Engineer: What surface does this nanobody cover on its target, a bacterial Crp/Fnr family transcriptional regulator?

The target sequence is MAAEMLGILGGLRLFRDLGPDALEQIAARCVVRKVPARRQLFRMGDPCEGLWVVVRGRVRVYRASRSGREQVLHDQGPGQPLAEVPLFDGGSCPAHARAEEDSELLFLPRADFELLYRSEPAIADAVIRDLGRRLRGAVRLIEKISLRDVPSRVGLTLLEFASAATGPPGPDGAARVGAAGVDRSRPFELSLTQTELAESLAATRESVARGLRTLREEGLIEQEGTRVRIPDPEALEARCWGM

The starting nanobody is QVQLVESGGGPVEAGGSLRLSCAASGRINSDYALAWFRQAPGKEREFLSVLYLGNGATSIADSVKGRFTMSRDPAKITVYLQMNGLKPEDTAVYYCAAGNQDPRRNPFAPEGYADWGQGTQVTVSS

Modelled complex:
């Protein structure tokens, strides 16, 4: 259990720059929580009590839509964290979280994190670096939304998925490909529905559907269901940036 | 883009040991994780271990805990899988994989990794 905790905590992007001593101090403050299926971990607007990390199981993060239906933001599985931002600023939970199956999680109480943050400069430095990375990501998103039409925003998002796609070659030879330089022209699975994609782009589902059709008609993407291929990623990128 | 080259596989008798190596090169930095997976004939790829380049933290699968240890060369981006107490059921192709640390990816599943080596065969005789 202790070694499992250290591996999970060290795998968090937030803690990537922390050495083993700092990770051990964090692990010593974590508690294990078993959470049955359907149990609410926290609700939107609740005070943040700490950081959660999934060890086993699956936790759904969602908001209520205007219709009252659940608007799923994402699911978190093993090794993935919840409620990172409120940990830093003491704000309220930005969404609801519910276990979708019997789950085991690590919980780091906010008060314990704050104690460690004050006593260990390495932990404070790690938080600052993580926030800097997030800020750069937000600036890139603003640039996409501000400067490009919906087909361009869809195309740039597909390029990000192609760059982030991971996984082994399958029996059919299809591979998920990561960061730039790896073959972004290989097929990948789009993990978002058109509705979810529209929400991430501040657009309507209909405009995203038209955007996808526009890119297909221009020969810049190929799509069959959720499977997408970008035959010429450089051409798609040039199209999206108006080059 | 990360290139990965595995070595160190081969035949070994039950109870024996092997050390696999994976040399990583290309566009790899402290934001990356390197992992070992294996695939026995007719089975899905199985997670064995991961090492995070930023802090050196590791996780290891329960099925091999106590027998397998993952480590890194401090001077270069080469990771090792030390396998002790080998059993016939450990016979598989062993793969090295690389991926960015991303909170939306499952680090214990093949889908969490973008770059893969060609694999090295380990055969454990009874």
């Amino acid at each position: 259990m202790a070694a499992e905790m250290l591996g999970i905590l060290g795998g968090l992007r937030l803690f990537r720059d922390l050495g083993p001593d700092a990770l051990e101090q964090i692990a010593a403050r974590c508690v294990v929580r078993k959470v049955p299926a359907r149990r609410q971990l926290f609700r939107m607007g609740d005070p943040c009590e700490g950081l959660w990390v999934v060890v086993r199981g699956r936790v759904r993060v969602y908001r209520a839509s205007r219709s009252g239906r659940e608007q799923v933001l994402h699911d978190q599985g093993p090794g993935q964290p919840l409620a990172e931002v409120p940990l830093f600023d003491g704000g309220s939970c930005p969404a609801h979280a519910r276990a979708e199956e019997d789950s085991e999680l690590l919980f780091l109480p906010r008060a314990d994190f704050e104690l460690l943050y004050r006593s260990e400069p390495a932990i404070a430095d790690a938080v600052i670096r993580d926030l800097g990375r997030r800020l750069r990501g937000a600036v890139r998103l603003i640039e996409k939304i501000s400067l490009r039409d919906v087909p361009s925003r869809v195309g740039l998002t597909l390029l990000e998925f192609a760059s982030a796609a991971t996984g082994p070659p399958g029996p059919d030879g299809a591979a998920r490909v990561g960061a730039a330089g790896v073959d972004r022209s290989r097929p990948f699975e789009l993990s978002l529905t058109q509705t979810e994609l529209a929400e991430s782009l501040a657009a309507t589902r209909e405009s995203v559907a038209r955007g996808l059709r526009t890119l297909r008609e221009e020969g810049l993407i190929e799509q069959e269901g959720t499977r997408v291929r970008i035959p010429d990623p450089e051409a798609l990128e040039a199209r999206c940036w108006g080059m | 883009q990360v290139q990965l080259v595995e070595s160190g596989g081969g035949p070994v008798e039950a109870g024996g040991s092997l050390r696999l190596s994976c040399a990583a090169s290309g566009r790899i930095n402290s934001d990356y994780a390197l992992a070992w997976f294996r695939q026995a004939p007719g089975k899905e790829r199985e997670f064995l271990s991961v090492l995070y380049l930023g802090n050196g933290a590791t996780s290891i699968a329960d099925s091999v805990k106590g027998r397998f240890t993952m480590s890194r060369d401090p001077a270069k981006i080469t990771v090792y899988l030390q396998m002790n107490g080998l059993k016939p059921e450990d016979t598989a192709v062993y793969y090295c994989a690389a991926g960015n640390q991303d909170p939306r990816r499952n680090p214990f599943a093949p889908e969490g990794y973008a770059d893969w080596g060609q694999g090295t065969q380990v055969t454990v005789s009874s």

Analyst: It covers the target's first helix, the loop from Leu12 to Arg16 and the nearby stretch from Pro78 to Gln80, with framework residues reaching toward Pro168. All structures and binding outcomes here are computed, not measured. Numbering is sequential along each chain, with no antibody scheme. Each design is compared with its parent, the best so far.

Engineer: Take tryptophan in place of Tyr52, leucine in place of Gln101 and tyrosine in place of Pro103. Tyr52 in CDR2 rests on target Gly10 and Gly11. In CDR3, Gln101 hydrogen-bonds to the target's Gly11 backbone, and Pro103 contacts its Arg13, Gln80 and Pro81. Any binding penalty?

Analyst: Yes, a large predicted penalty, so the parent stays. No reliable bound arrangement emerges. Added bulk may crowd the interface, but the three changes can't be separated.

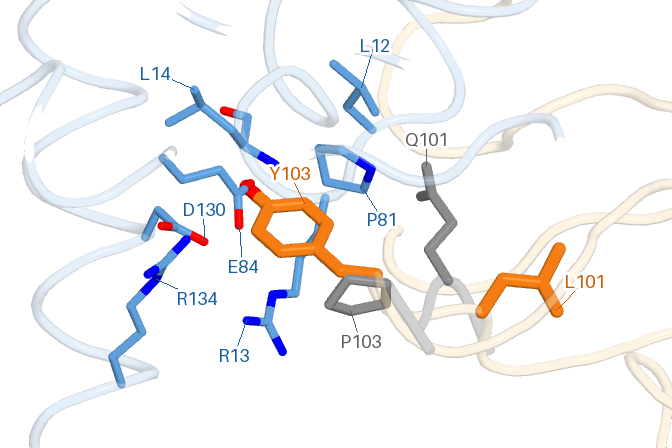
Tyrosine in place of Pro103 and leucine in place of Gln101, overlaid on the parent's pose near target Arg13 and Pro81, with old side chains gray, new ones orange and target residues blue. Only one of the repeated predictions is pictured each time, with dashes for its possible hydrogen bonds; some don't hold up in repeat predictions, and the text doesn't count them.

Engineer: Asp31 in CDR1 salt-bridges target Arg16, while Asn106 in CDR3 grazes target Pro78 and Gln80. With glutamate in place of Asp31 and tyrosine in place of Asn106, would binding suffer?

Analyst: No, it is predicted to hold steady, and the parent stays. The binder shifts and Glu31 loses the bridge despite keeping the charge. Gln101 now leans on target Arg16, perhaps compensating.

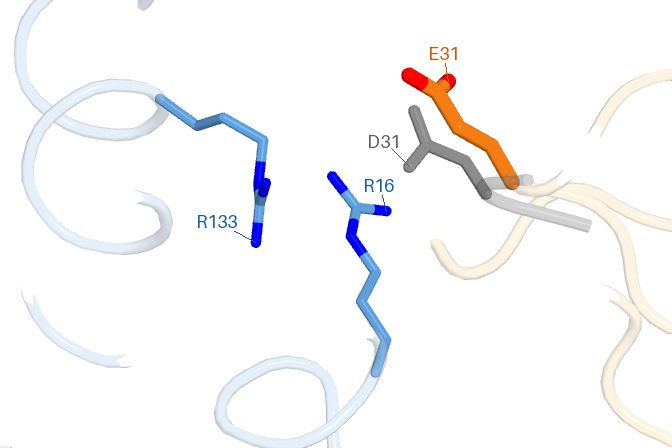
Glutamate in place of Asp31, with target Arg16 and Arg133.

Engineer: Consider aspartate in place of Tyr52, lysine in place of Gly54 and leucine in place of Phe108. Tyr52 covers the target's glycine pair, Gly54 skims its Arg16, and Phe108 in CDR3 sits against its Ile8 and Pro78. Does binding survive intact?

Analyst: No, it weakens sharply in the prediction, with no dependable pose. Losing two aromatic rings could cost packing, and lysine may repel target Arg16.

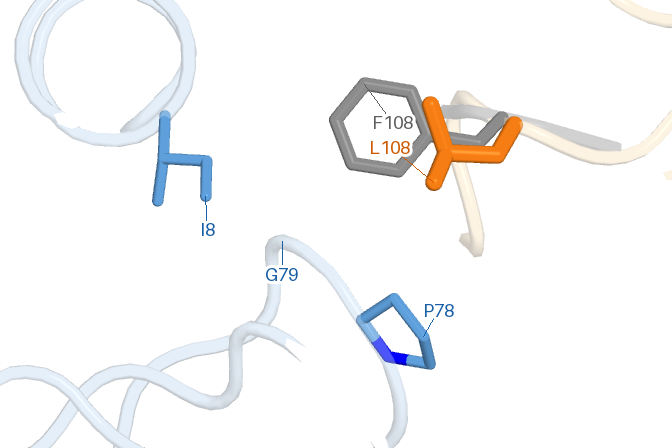
Leucine in place of Phe108, overlaid on the parent's pose by target Ile8, Pro78 and Gly79.

Engineer: Ser30 in CDR1 only brushes target Arg16, as Tyr113 in CDR3 does target Thr166. What do threonine in place of Ser30 and lysine in place of Tyr113 do to the strength of the complex?

Analyst: They are predicted to weaken it greatly, leaving its geometry uncertain. Such faint contacts don't explain that, though Tyr113 might support CDR3's shape.

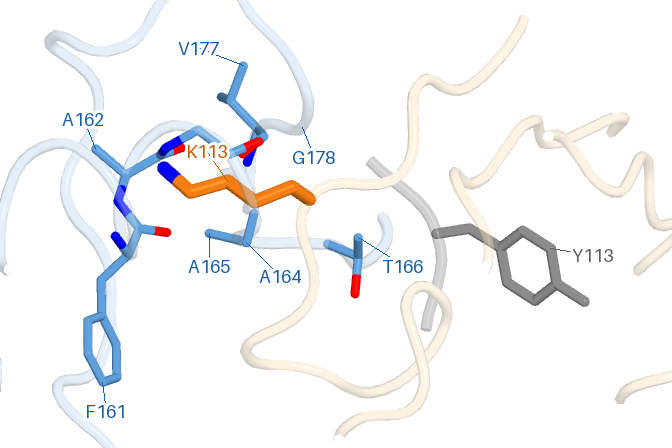
Lysine in place of Tyr113, overlaid on the parent's pose near target Phe161 and Thr166.

Engineer: What happens to binding with methionine in place of Gln101 and lysine in place of Arg105? Gln101 has its hydrogen bond to target Gly11, and Arg105 lightly touches target Gln80.

Analyst: Predicted binding goes up, and this becomes the parent. Met101 lies against target Gly11 and Arg16, while Lys105 still just grazes Gln80. Flexible, nonpolar methionine plausibly suits exposed backbone and arginine's hydrocarbon stem, though either change could contribute.

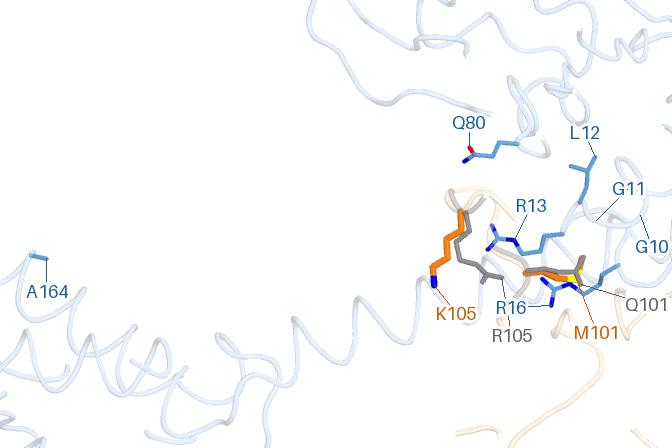
Methionine in place of Gln101 and lysine in place of Arg105, with target Gly11, Arg16 and Gln80.

Engineer: Now arginine in place of Met101, tyrosine in place of Pro103 and isoleucine in place of Arg104. Met101 has that packing, Pro103 meets target Arg13 and Pro81, and both Pro103 and Arg104 bond to target Gln80 through their backbones. Is this a downgrade?

Analyst: Yes, a predicted downgrade, so the parent stays. In a shifted pose, Tyr103 reaches target Phe161 and Ala164, and Ile104 hardly contacts anything. Arg101 hydrogen-bonds to the target backbone from Gly10 to Leu12, but its charge lies near Arg16, and repulsion may outweigh those bonds.

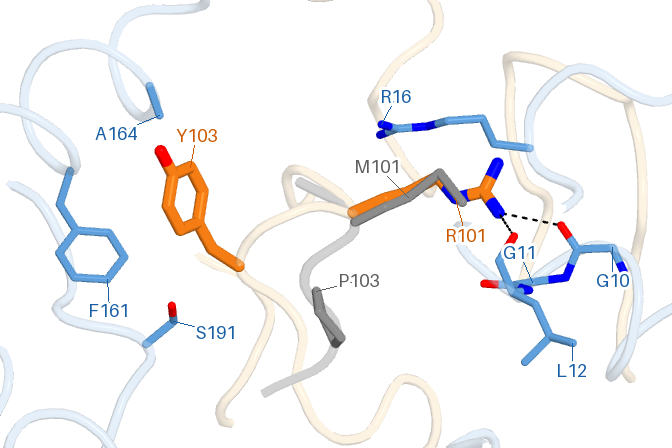
Arginine in place of Met101 and tyrosine in place of Pro103, with the parent overlaid on the new pose near target Arg16 and Phe161.

Engineer: Any penalty from serine in place of Gly54 and methionine in place of Arg104? Gly54 skims target Arg16, and Arg104 has that backbone bond to target Gln80.

Analyst: Yes, a heavy predicted penalty, with no trustworthy pose. The CDR2 turn may need glycine's flexibility, but that change isn't isolated.

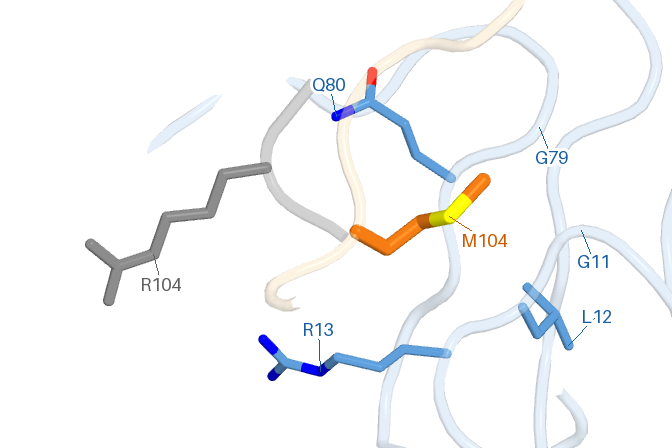
Methionine in place of Arg104, overlaid on the parent's pose near target Arg13 and Gln80.

Engineer: Keep methionine in place of Arg104, with leucine in place of Thr58 and aspartate in place of Glu111. Thr58 in CDR2 brushes target Ala3 and Gly7, and Glu111 in CDR3 has no lasting target contact. Would binding suffer?

Analyst: Yes, predicted binding suffers badly, and the binder finds no convincing placement. The parent's contacts offer no clear explanation.

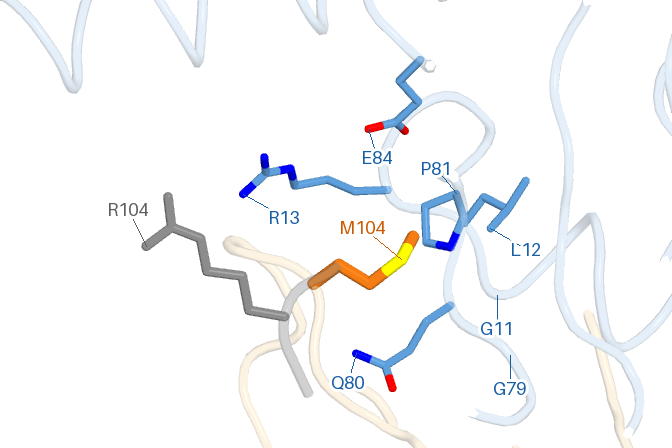
Methionine in place of Arg104, overlaid on the parent's pose near target Gln80 and Glu84.

Engineer: Does binding survive leucine in place of Thr58, methionine in place of Arg104 and tyrosine in place of Pro103? That last change removes the proline lying against target Arg13 and Pro81.

Analyst: Yes, and it is predicted to improve, making this the parent. Leu58 and Tyr103 touch the target only lightly, but the binder shifts. The Met101 and Met104 backbones bond to target Arg13, Asp102 pairs with target Arg16, and framework Lys65 with target Glu4. Removing proline may let CDR3 resettle. Each change also appears in a losing design, so context seems decisive.

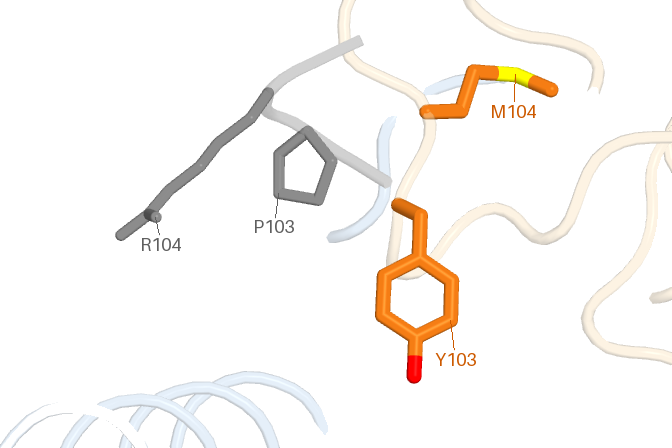
Tyrosine in place of Pro103 and methionine in place of Arg104, with the parent overlaid on the new pose.

Engineer: Ala57 in CDR2 rests on target Gly10, and Lys105's backbone now bonds to target Gln80. What do threonine in place of Ala57 and arginine in place of Lys105 do to the complex?

Analyst: They weaken it considerably, by prediction. Arg105 keeps the backbone bond, but Thr57 contacts target Leu23 instead, and Lys65 loses its bridge to target Glu4. A branched side chain may fit poorly against the helix.

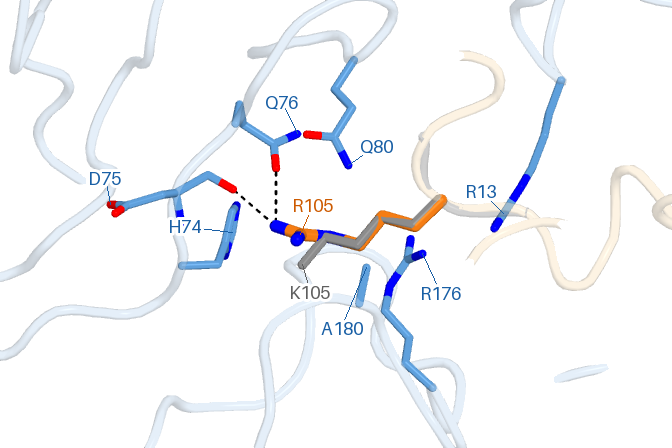
Arginine in place of Lys105, with the parent overlaid on the new pose near target His74 and Gln80.

Engineer: What happens with leucine in place of Arg27, aspartate in place of Tyr52 and proline in place of Tyr103? Arg27 in CDR1 has no stable contact, Tyr52 covers target Gly10 and Gly11, and Tyr103 grazes target Arg13.

Analyst: Predicted binding falls steeply, and no credible pose remains. Every design replacing Tyr52 does this, suggesting its flat ring suits the glycines, although other changes always accompany it.

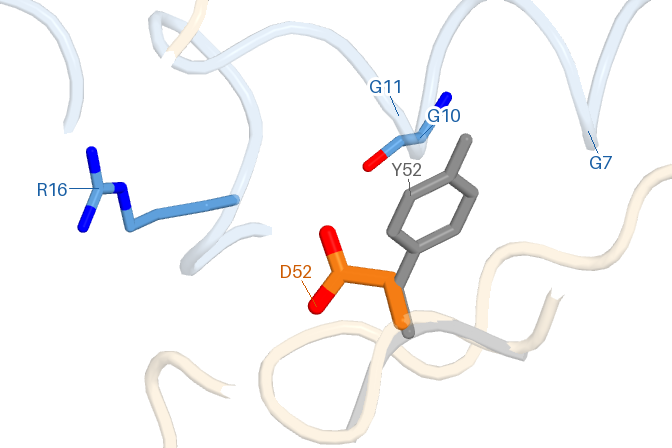
Aspartate in place of Tyr52, overlaid on the parent's pose by target Gly10 and Gly11.

Engineer: Take asparagine in place of Asp31, serine in place of Asn55 and asparagine in place of Tyr113. Asp31 bridges to target Arg16, Asn55 in CDR2 hydrogen-bonds to the target backbone at Gly10, Phe15 and Arg16, and Tyr113 makes no consistent contact. Is that a downgrade?

Analyst: Yes, a major predicted downgrade, without a well-defined complex. Asparagine lacks the charge for the bridge, and serine is probably too short to replace the amide's bonds.

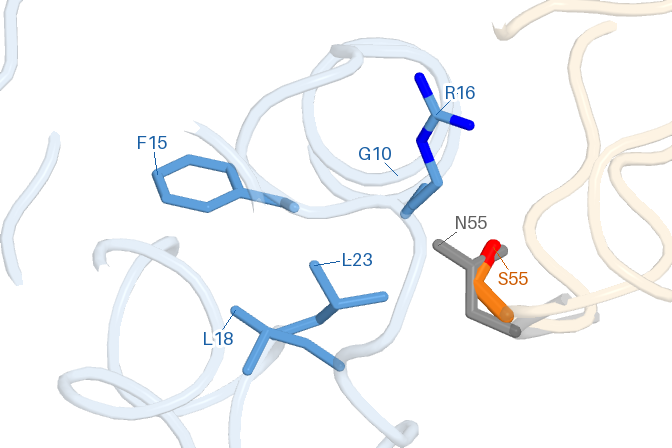
Serine in place of Asn55, overlaid on the parent's pose by target Gly10, Phe15 and Arg16.

Engineer: Any penalty from arginine in place of Asn106, methionine in place of Ala114 and histidine in place of Asp115? All are in CDR3, where Asn106 grazes target Pro78 and Gln80, and the others brush target Thr166.

Analyst: None; it's a predicted bonus, and this becomes the parent. Arg106 salt-bridges target Glu196, while Met114 and His115 settle against target Ala165. The binder shifts, bringing Tyr103 onto target Ala164 and Arg27 onto target Pro168. The longer side chains appear to extend the interface onto further helices.

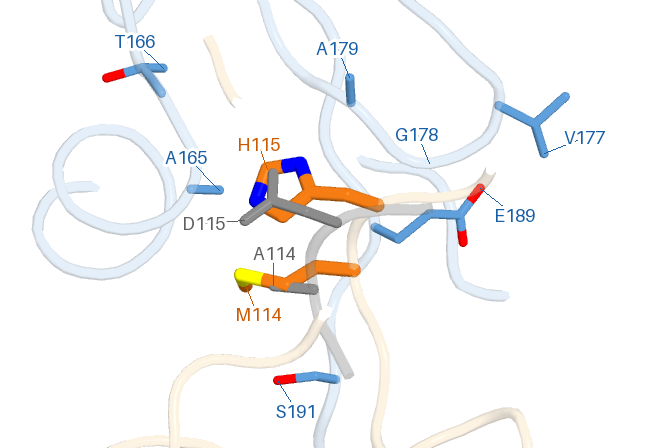
Methionine in place of Ala114 and histidine in place of Asp115, with target Ala165 and Thr166.

Engineer: Would binding suffer with glycine in place of Ala57, lysine in place of Tyr103 and aspartate in place of His115? Those residues lie respectively on the target's Gly10, its Phe161 and Ala164, and its Ala165.

Analyst: Yes, severely, according to the prediction. All three lose their packing, the binder moves, and Arg106 parts from target Glu196. Charged side chains probably suit that nonpolar helix face poorly.

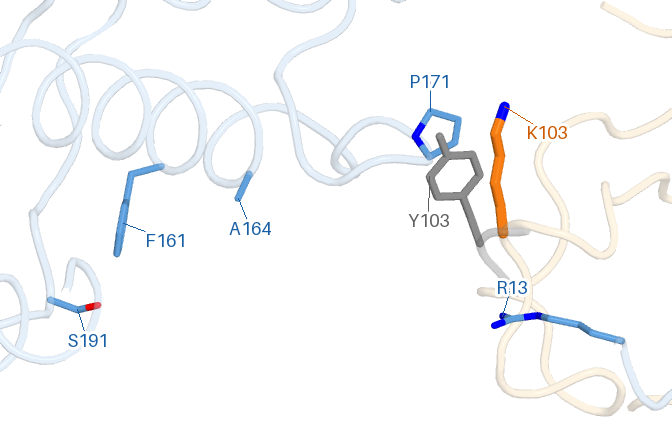
Lysine in place of Tyr103, with target Arg13, Phe161 and Ala164.

Engineer: Does binding survive glutamine in place of Met101 and aspartate in place of His115? Met101 contacts target Gly11, Arg13 and Arg16, and His115 leans on target Ala165.

Analyst: No, it is predicted to weaken. Gln101 hydrogen-bonds to the target's Gly11 backbone and Asp115 to its Thr166, but the pose shifts, taking Tyr103 off target Ala164 and Arg27 off target Pro168. The new bonds apparently don't repay the lost packing.

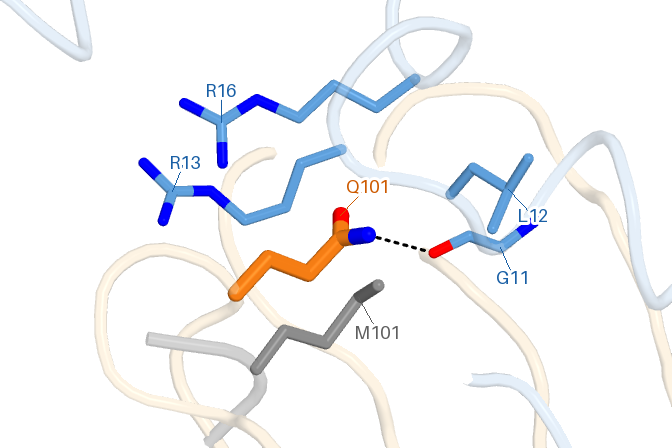
Glutamine in place of Met101, with target Gly11, Arg13 and Arg16.

Engineer: Arg27 lies on target Gly167 and Pro168, and Arg106 pairs with target Glu196. What do tryptophan in place of Arg27 and glutamine in place of Arg106 do to the complex?

Analyst: They are predicted to weaken it greatly. Trp27 spreads over target Pro168 to Gly170, but neutral Gln106 rests on target Gln80, and Lys105 leaves target Leu192. Losing the salt bridge is a plausible cause, though not isolated.

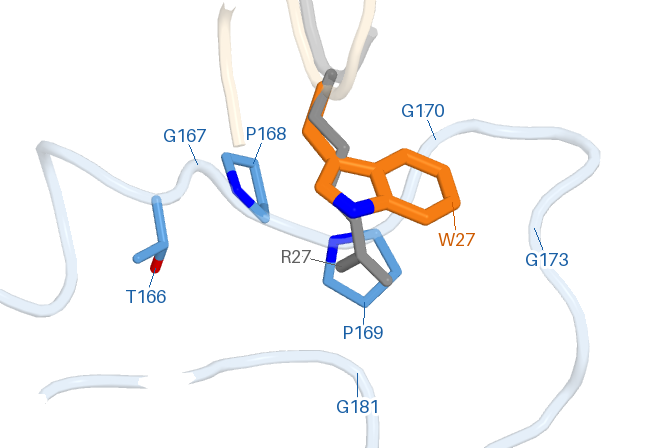
Tryptophan in place of Arg27, with target Pro168, Pro169 and Gly170.

Engineer: Which design comes out best, and what does this target want?

Analyst: The best carries Leu58, Met101, Tyr103, Met104, Lys105, Arg106, Met114 and His115. Its predicted binding is far better than the starting design's, with a confidently modelled interface.

Its sequence is QVQLVESGGGPVEAGGSLRLSCAASGRINSDYALAWFRQAPGKEREFLSVLYLGNGALSIADSVKGRFTMSRDPAKITVYLQMNGLKPEDTAVYYCAAGNMDYMKRPFAPEGYMHWGQGTQVTVSS

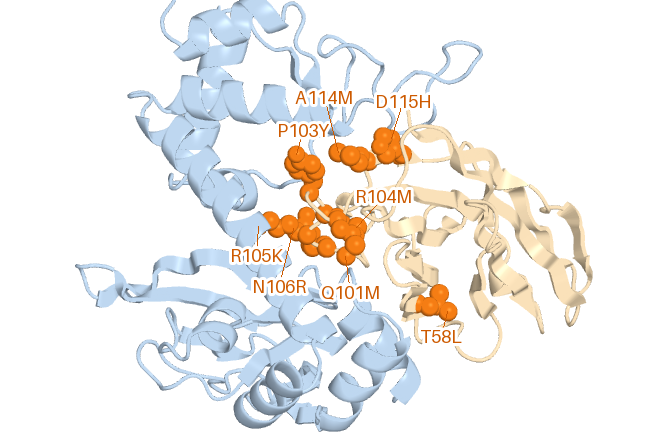
The final complex, with the target pale blue, the binder pale orange and side chains that differ from the start as orange spheres.

Analyst: Since changes come in groups, individual preferences are inferences. Around the target's first helix and loop, the predictions favor a flat Tyr52, a small Ala57, Asn55's amide for backbone bonding and a flexible, nonpolar Met101, with Phe108 covering target Ile8 and Pro78.

They also favor complementary charges: Asp31 and Asp102 for target Arg16, Lys105 for target Glu199, and Arg106 for target Glu196. The target's Phe161, Ala164 and Ala165 suit packing from Tyr103, Met114 and His115.

They argue against added positive charge beside target Arg16, charged side chains on that nonpolar face, and giving up packing for hydrogen bonds. Lightly contacting residues such as Gly54 and Tyr113 also deserve caution, because every design changing them loses its predicted pose.